Editing an antibody Fv against a YdhG-like protein

The target is a YdhG-like domain-containing protein from Bacteroidota: MHVIKRLNIKELTVIDFIYKQKGKQHELLLLLHNFITGYDNIQASIKYGIPFYSLTKPICYLNPQKKGGVELVFWNAAKMKKSLPILDMKNRKWMAGITYTDISNLDFELLDEIIQESISADPSIGIKKSSK

The starting Fv, with each chain numbered sequentially: VH: QVQLKQSDAELVKPGASVKISCKASGYNLKFFSTHWVKQKPEQGLDWIGYIMIKRGITKYNEKFKDKVTLTADKSSSTASMHLNSLTSEDSAVYFCKRDFFIFAYWGQGTTLTVSS VL: DILMTQSHKFMSTSVGDRVSITCKASQDVYYELAWYQQKPGRSPKVLIYSISHRYTGVPDRFTGSGSGTDFTLTISNVQSEDLTDYFCQQGMSYPLTFGVGTKLELK

In silico complex, binder last:
Amino acid sequence: MHVIKRLNIKELTVIDFIYKQKGKQHELLLLLHNFITGYDNIQASIKYGIPFYSLTKPICYLNPQKKGGVELVFWNAAKMKKSLPILDMKNRKWMAGITYTDISNLDFELLDEIIQESISADPSIGIKKSSK
Amino acid sequence: QVQLKQSDAELVKPGASVKISCKASGYNLKFFSTHWVKQKPEQGLDWIGYIMIKRGITKYNEKFKDKVTLTADKSSSTASMHLNSLTSEDSAVYFCKRDFFIFAYWGQGTTLTVSS
Amino acid sequence: DILMTQSHKFMSTSVGDRVSITCKASQDVYYELAWYQQKPGRSPKVLIYSISHRYTGVPDRFTGSGSGTDFTLTISNVQSEDLTDYFCQQGMSYPLTFGVGTKLELK
Repeated sequence: MHVIKRLNIKELTVIDFIYKQKGKQHELLLLLHNFITGYDNIQASIKYGIPFYSLTKPICYLNPQKKGGVELVFWNAAKMKKSLPILDMKNRKWMAGITYTDISNLDFELLDEIIQESISADPSIGIKKSSK
Repeated sequence: QVQLKQSDAELVKPGASVKISCKASGYNLKFFSTHWVKQKPEQGLDWIGYIMIKRGITKYNEKFKDKVTLTADKSSSTASMHLNSLTSEDSAVYFCKRDFFIFAYWGQGTTLTVSS
Repeated sequence: DILMTQSHKFMSTSVGDRVSITCKASQDVYYELAWYQQKPGRSPKVLIYSISHRYTGVPDRFTGSGSGTDFTLTISNVQSEDLTDYFCQQGMSYPLTFGVGTKLELK
């Protein structure tokens, strides 16, 4: 009798957050949310007022920027040796992200590689999304 | 630039089968759902189903489940819809579209005419 | 299945007018409501997604509104190229369903 397959109350809270945003930030958040939740066993929730994506622990979060755009930040970026050089650490020691200003700037092949490495850095061994 | 190019119009006899193809360019077919939609004159749009390679998912509208088979091949960047046991009720324009929720691009449509 | 009802199959208007096209869902579709424009012989084109968000490149004379089950596409300052077909679609529940469409005609 359910209307949507994703009936998790925490994910509905993330969906409400995304739909409160406007313009390009709404588009970016919606696209990134759907791409990230397409990986097995990832759960979405609001933490610290923004969307978080977790296996056993957080793997990444989406942070809409006050000046525009959305930063995708990886929780364990310091352990992601292949992806870290293309991510921005700013003043953070362990986390690094990439900022998107338009949906046309997304490179889905690259993003898939980054997310797979982020999942591999999670201590939940055996829950791993393959691109094959 | 994202583009979906569908195969040419088909004229077929009742009882035959047909395959309508949808070649994707400007994006990787693996990461996006490819949806199929039927349009008959004056009857609006019917959603047929979708296929998504990355998630290994094929979903059908129940009313088309026994009529349609959806496939996709990332190496040729082509999604295909196979219709079997054709009748005049299958005469329509068929569209493929890329759908990542709201980010939809439509093919140009393929007219199927089933004529005895 | 969620039934999408557009109560007017045809609507008459004049260039420069304001027209509102309505769509009713048989159950709550939350944010999963889109509007499409389709010209004869062409593929549908998305105008509005998520009830009220204009798709990239869509003129601001197109606005979407509504909530729950009742939705409206409003065209302000109608142009001659706007005299074509409009469909609503719900994305909430499979099977995805469309309204039968409203054809906007010159009066």

The structures, and the effect of every edit, are computed predictions rather than measurements.

1. What follows from combining heavy-chain p.Phe32Asn with light-chain p.Glu32Leu and p.Tyr49His? In the starting design, Phe32 in CDR-H1 rests against target Phe108, Glu32 in CDR-L1 grazes target Tyr19, and framework Tyr49 lies against target His26. Result: Computed binding goes far down, and the start remains the working design. The model cannot place the variant reliably. Replacing two aromatic contact residues may be costly, but no single edit can be blamed.

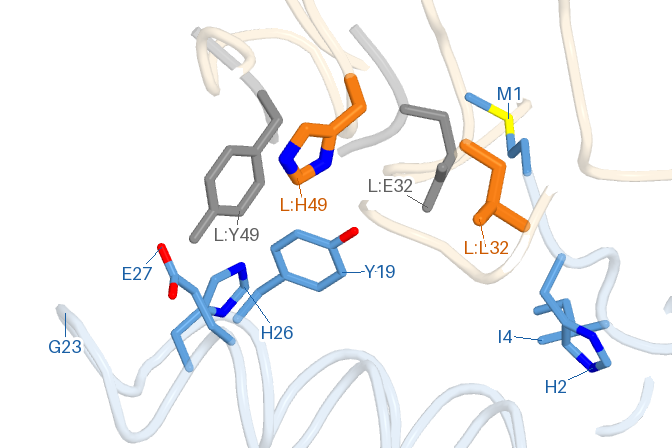
Light-chain p.Glu32Leu and p.Tyr49His with target Tyr19, His26 and Glu27, showing old side chains in gray, new ones in orange and target residues in blue. In every panel, a dashed line is a polar contact in that particular model; the text goes by what most predictions agree on, which may be fewer bonds.

2. How does heavy-chain p.Phe101Leu fare? This CDR-H3 phenylalanine has no consistent contact with the target. Result: The prediction is about level, and the edit is not kept. Leucine finds no lasting contact either, which probably explains the indifference.

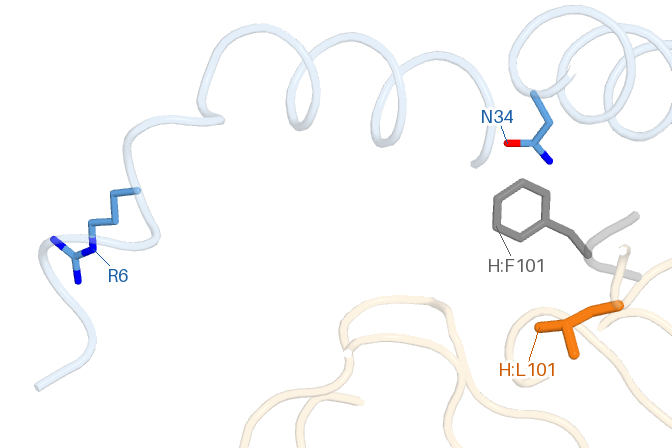
Heavy-chain p.Phe101Leu with target Arg6 and Asn34.

3. What happens with heavy-chain p.Phe31Gln plus light-chain p.Tyr49Asp and p.Thr56Lys? Phe31 in CDR-H1 sits against target Phe35, Phe108, Glu109 and Asp112, all helical residues. Tyr49 meets target His26, while Thr56 in CDR-L2 only brushes target Glu27. Result: This design comes out far behind in the prediction and is dropped. No dependable binding arrangement emerges. Trading two contacting rings for polar groups is a plausible cause, though the edits are not separated.

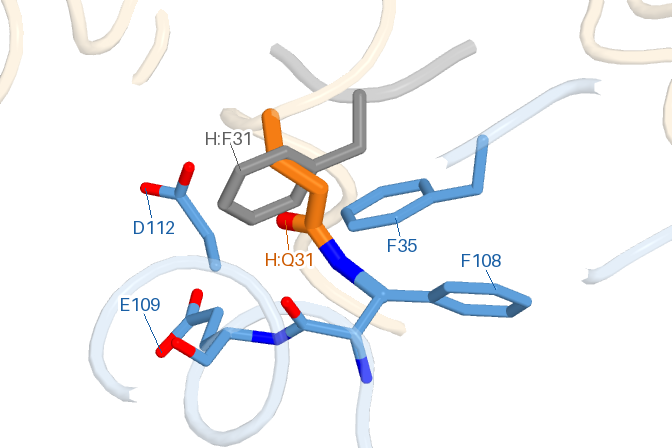
Heavy-chain p.Phe31Gln with target Phe35, Phe108, Glu109 and Asp112.

4. Where do heavy-chain p.Lys30Thr and p.Phe31Lys lead? In CDR-H1, Lys30 just reaches target Asp112, and Phe31 covers the patch around target Phe35 and Phe108. Result: Computed binding falls steeply, so the pair is discarded. The complex has no trustworthy placement. A lysine at 31 could in principle pair with target Glu109 or Asp112, but it probably cannot replace a ring against the phenylalanines. The neighbouring edit may also contribute.

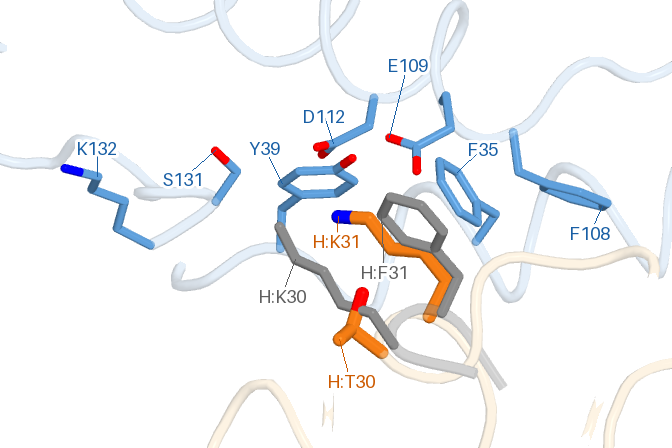
Heavy-chain p.Lys30Thr and p.Phe31Lys, overlaid on the earlier pose, with target Phe35, Phe108, Glu109 and Asp112.

5. What does heavy-chain p.Phe31Asp do alone? The original ring touches two phenylalanines and two acidic residues on the target. Result: The design lands far behind in the prediction and is set aside. Its position on the target is again uncertain, and this time one edit is responsible. Aspartate likely sacrifices the aromatic packing while bringing negative charge close to target Glu109 and Asp112.

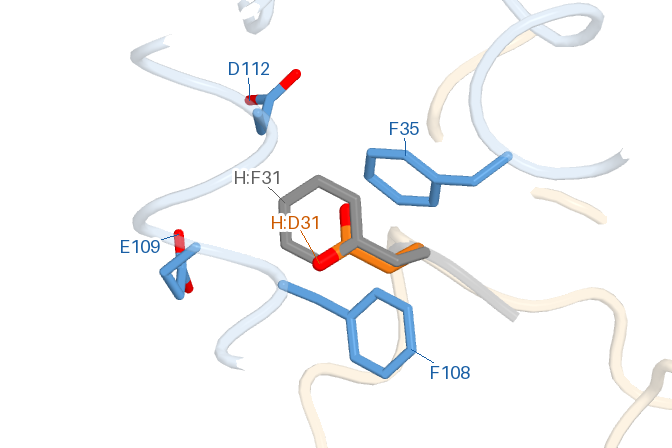
Heavy-chain p.Phe31Asp, overlaid on the earlier pose, with target Phe35, Phe108, Glu109 and Asp112.

6. What is the effect of heavy-chain p.Phe103Leu? This CDR-H3 ring leans on target Leu31 and Ile103. Result: Computed binding goes up, and this becomes the working design. Leucine keeps the contact with target Leu31 but loses target Ile103, so the contacts alone do not explain the gain. A smaller hydrophobic side chain may let the loop settle more comfortably.

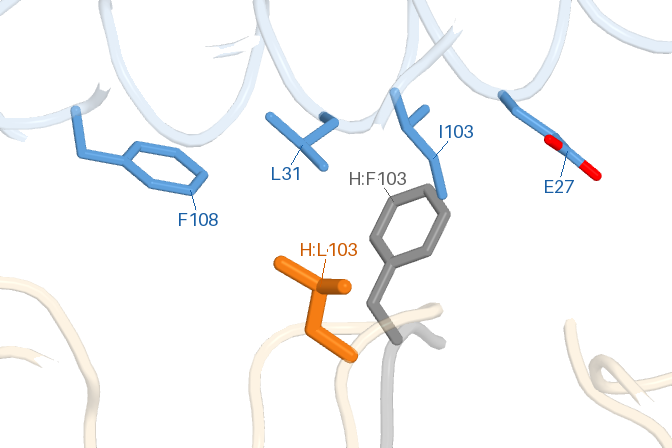
Heavy-chain p.Phe103Leu with target Glu27, Leu31, Ile103 and Phe108.

7. How do heavy-chain p.Lys54Arg, p.Asp99Glu and p.Ile102Pro fare together? Lys54 in CDR-H2 lies against target Tyr39. In CDR-H3, Asp99 makes no regular contact, and Ile102 touches target Glu27 and Ile103. Result: Computed binding hardly moves, and the working design stands. Arg54 hydrogen-bonds to the backbone of target Phe35 and touches Phe35, Gly38 and Tyr39. Glu99 grazes target Met1, and Pro102 meets target Glu27, Leu30 and Leu31. Heavy-chain Phe101 gains a backbone hydrogen bond to target Asn34 but loses target Leu30. Additional contacts need not add up to a better design.

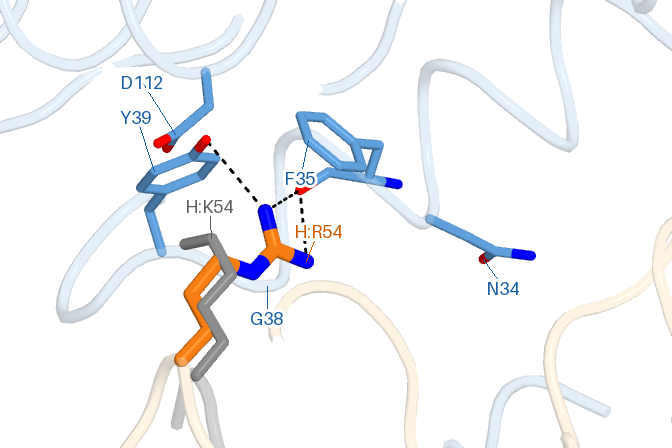
Heavy-chain p.Lys54Arg with target Phe35, Gly38, Tyr39 and Asp112.

8. What comes of heavy-chain p.Phe32Leu? The CDR-H1 phenylalanine rests on target Phe108. Result: Computed binding drops sharply, and the edit is rejected. Leu32 has no stable contact, while heavy-chain Lys54 loses target Tyr39 and heavy-chain Phe101 loses target Leu30. The ring seems to help seat the neighbouring loops as well as reach target Phe108. That reading also fits design 1, which had asparagine here.

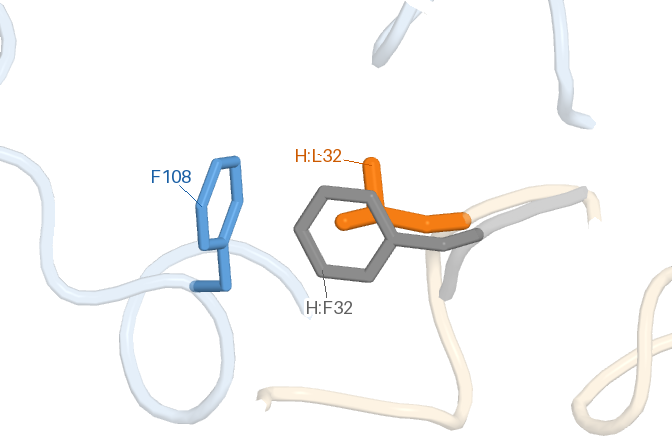
Heavy-chain p.Phe32Leu with target Phe108.

9. What happens when heavy-chain p.Lys54Arg and p.Phe100Leu join light-chain p.His53Tyr? Lys54 touches target Tyr39, Phe100 in CDR-H3 touches target Leu31 and Asn34, and His53 in CDR-L2 touches target His26. Result: The design draws level in the prediction and is not adopted. Arg54 keeps target Tyr39, while Leu100 retains only target Asn34. Tyr53 holds target His26 and adds both side-chain contact and a backbone hydrogen bond with target Tyr19. Gains and losses may cancel.

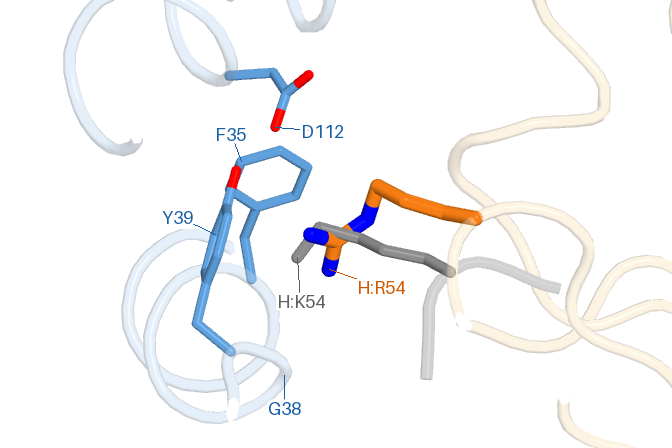
Heavy-chain p.Lys54Arg with target Phe35, Gly38, Tyr39 and Asp112.

10. How does light-chain p.Tyr31Arg compare? This CDR-L1 tyrosine lies along target Ile15 and Tyr19 and hydrogen-bonds to target Asp16, all on one helix. Result: It comes out behind in the prediction, so tyrosine stays. Arginine merely skims target Tyr19 and forms no salt bridge with Asp16. Elsewhere, heavy-chain Arg55 gains a salt bridge to target Asp40 and light-chain Tyr49 a hydrogen bond to target His26, but these apparently cannot make up for the ring.

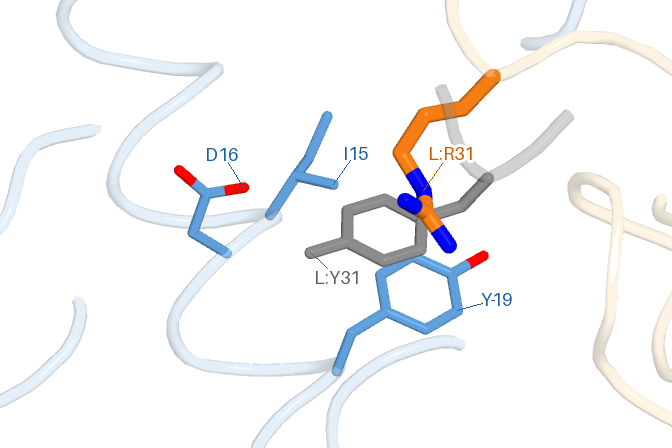
Light-chain p.Tyr31Arg with target Ile15, Asp16 and Tyr19.

11. What does light-chain p.Gln27Tyr do? The CDR-L1 glutamine makes no persistent contact with the target. Result: Computed binding is essentially unchanged, and the edit is left out. Tyrosine also fails to engage, suggesting that this position lies outside the useful interface.

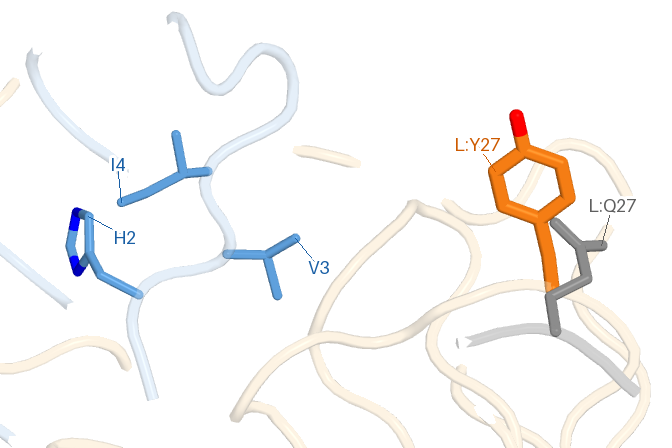
Light-chain p.Gln27Tyr with target His2, Val3 and Ile4.

12. What follows from heavy-chain p.Phe31Ile with light-chain p.Tyr31Thr? Phe31 covers target Phe35, Phe108, Glu109 and Asp112, while Tyr31 engages target Ile15, Asp16 and Tyr19. Result: The pair falls far behind in the prediction and goes no further. The model finds no convincing complex. Isoleucine is hydrophobic but lacks a broad, flat face, which may matter here, though the simultaneous loss of the light-chain ring prevents a firm conclusion.

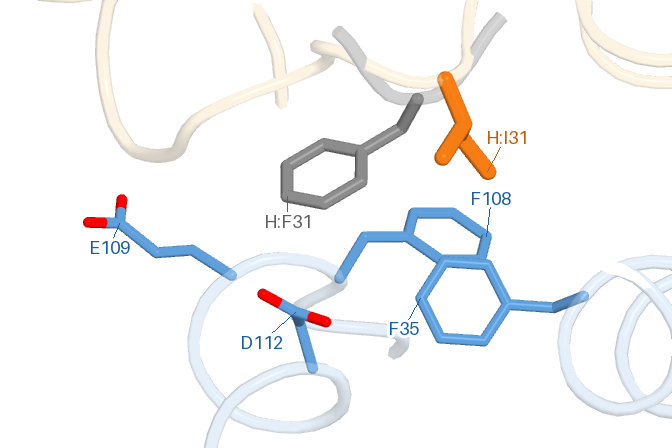
Heavy-chain p.Phe31Ile, overlaid on the earlier pose, with target Phe35, Phe108, Glu109 and Asp112.

13. What is the effect of light-chain p.Ser50Asp? This CDR-L2 serine sits against target Tyr19 and hydrogen-bonds to it. Result: Computed binding goes down, and serine is retained. Aspartate still touches target Tyr19 but shifts its hydrogen bond to target His26. Light-chain Tyr31, Tyr49 and Leu96 pick up contacts with target Asp16, His26 and Val3, respectively, so lost contact is not an obvious explanation. Partly burying a charge may cost more than these additions return.

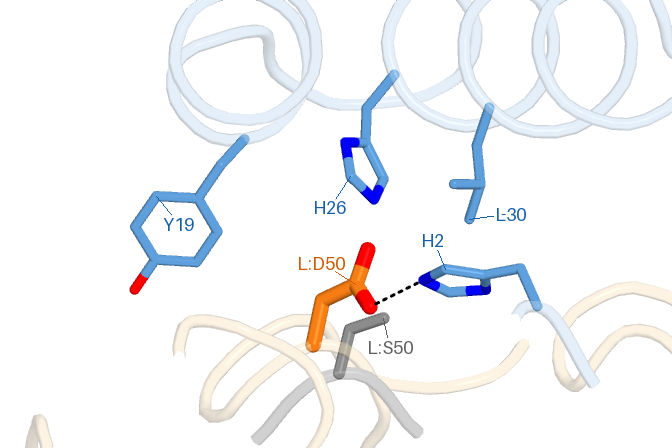
Light-chain p.Ser50Asp with target Tyr19, His26 and Leu30.

14. How does light-chain p.His53Tyr fare by itself? The CDR-L2 histidine touches only target His26. Result: The design comes out ahead in the prediction and takes over as the working design. Tyr53 spans target Tyr19 and His26, and the longer aromatic side chain's reach is the likely benefit. Its heavy-chain companions in design 9 may have masked that gain.

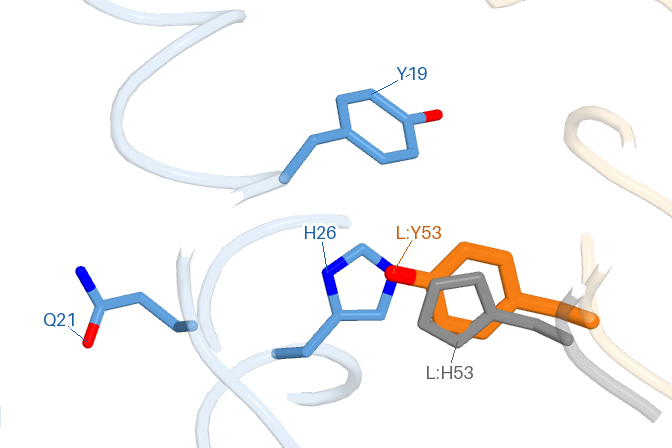
Light-chain p.His53Tyr with target Tyr19, Gln21 and His26.

15. Where do heavy-chain p.Phe101Leu and p.Ile102Pro lead as a pair? In the working design, Phe101 now touches target Leu30, Leu31 and Asn34, and Ile102 touches target Glu27, Leu31 and Ile103. Result: Computed binding rises, and both edits are carried forward. Leu101 meets target Met1 and Leu30, and its backbone hydrogen-bonds to target Asn34. Pro102 lies against target Glu27, Leu30 and Leu31, although heavy-chain Phe100 and Leu103 both lose target Phe108. Proline restricts the backbone and may help shape CDR-H3 to this helix. Each edit appeared earlier in a design that came out level, so the benefit may depend on the pairing or the surrounding sequence.

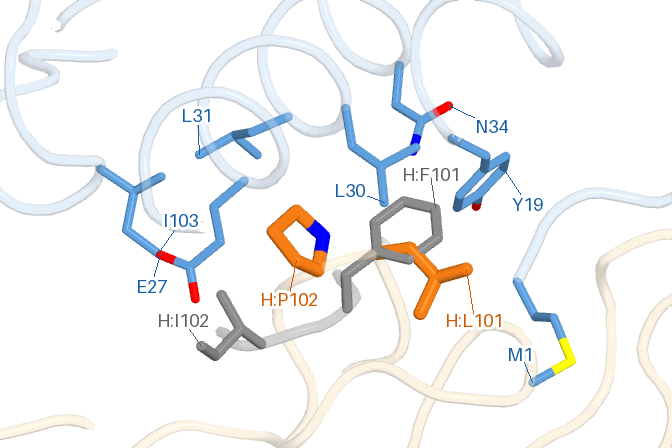
Heavy-chain p.Phe101Leu and p.Ile102Pro with target Met1, Glu27, Leu30, Leu31 and Asn34.

16. What happens with heavy-chain p.Lys54Arg, p.Asp99Glu and p.Phe100Leu? Lys54 currently touches target Tyr39 and forms a salt bridge with target Asp112. Asp99 touches target Met1 and hydrogen-bonds to its backbone, and Phe100 meets target Leu31, Asn34 and Phe35. Result: The trio comes out ahead in the prediction and becomes the working design. Arg54 trades the lysine's partners for target Phe35 and Gly38, hydrogen-bonding to the Phe35 backbone. Glu99 still touches target Met1, without the hydrogen bonds. Leu100 keeps the ring's contacts and adds target Phe108, which heavy-chain Leu103 also regains, while heavy-chain Arg55 forms a salt bridge with target Asp40. The reshaped CDR-H3 may accommodate these edits better than it did in designs 7 and 9, but their individual shares are unknown.

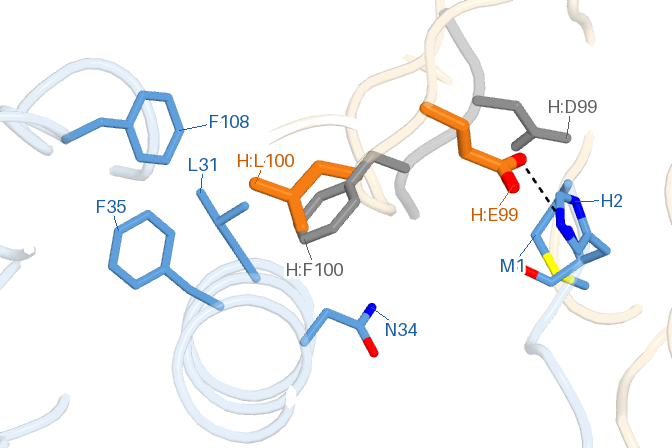
Heavy-chain p.Asp99Glu and p.Phe100Leu with target Met1, Leu31, Asn34, Phe35 and Phe108.

17. What does light-chain p.Tyr30Phe do? This CDR-L1 tyrosine rests on target Leu12 and hydrogen-bonds to target Asp16. Result: Computed binding holds about steady, and the working design is unchanged. Phenylalanine keeps target Leu12 but has no hydroxyl for the hydrogen bond, which therefore seems to contribute little.

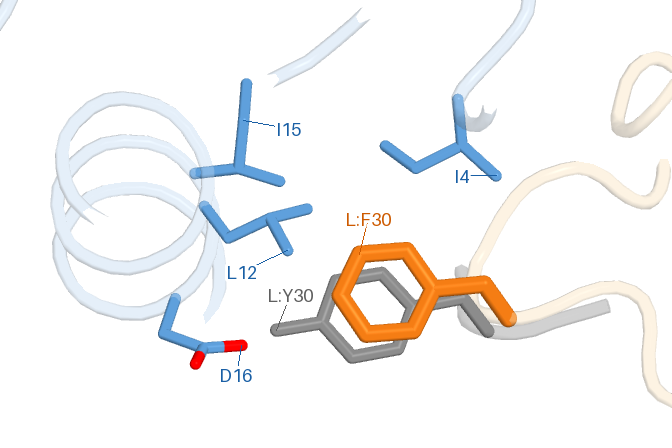
Light-chain p.Tyr30Phe with target Leu12, Ile15 and Asp16.

Design 16 is the best overall, far ahead of the start in the prediction and with a confidently modelled interface. It carries heavy-chain p.Lys54Arg, p.Asp99Glu, p.Phe100Leu, p.Phe101Leu, p.Ile102Pro and p.Phe103Leu, plus light-chain p.His53Tyr.

Its sequence is: VH: QVQLKQSDAELVKPGASVKISCKASGYNLKFFSTHWVKQKPEQGLDWIGYIMIRRGITKYNEKFKDKVTLTADKSSSTASMHLNSLTSEDSAVYFCKRELLPLAYWGQGTTLTVSS VL: DILMTQSHKFMSTSVGDRVSITCKASQDVYYELAWYQQKPGRSPKVLIYSISYRYTGVPDRFTGSGSGTDFTLTISNVQSEDLTDYFCQQGMSYPLTFGVGTKLELK

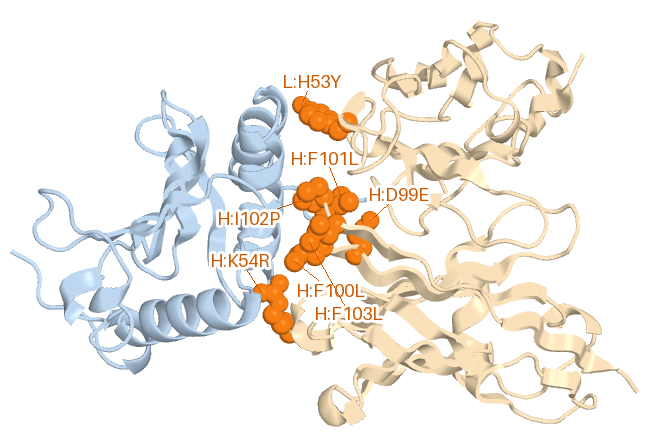
The final complex, with the target pale blue, the binder pale orange and side chains that differ from the start as orange spheres.

For this target, the predictions favor aromatic rings on either side of a compact, hydrophobic CDR-H3. On the heavy chain, they favor phenylalanine at 31 and 32, facing the region of target Phe35 and Phe108. At 100 to 103, they favor leucines and a proline against target Leu30, Leu31, Asn34 and Phe108, though only Leu103 shows a gain by itself. Arginines at 54 and 55 suit the backbone and acidic edge running from target Phe35 to Asp40, with neither tested alone.

On the light chain, the predictions favor tyrosine at 31 against target Ile15 and Tyr19, small neutral serine at 50, and tyrosine at 53 across target Tyr19 and His26. Either tyrosine or phenylalanine serves at 30. They disfavor replacing the heavy-chain rings at 31 and 32, even with aliphatic side chains, and putting arginine at light-chain 31 or aspartate at light-chain 50, however inviting the nearby polar partners look.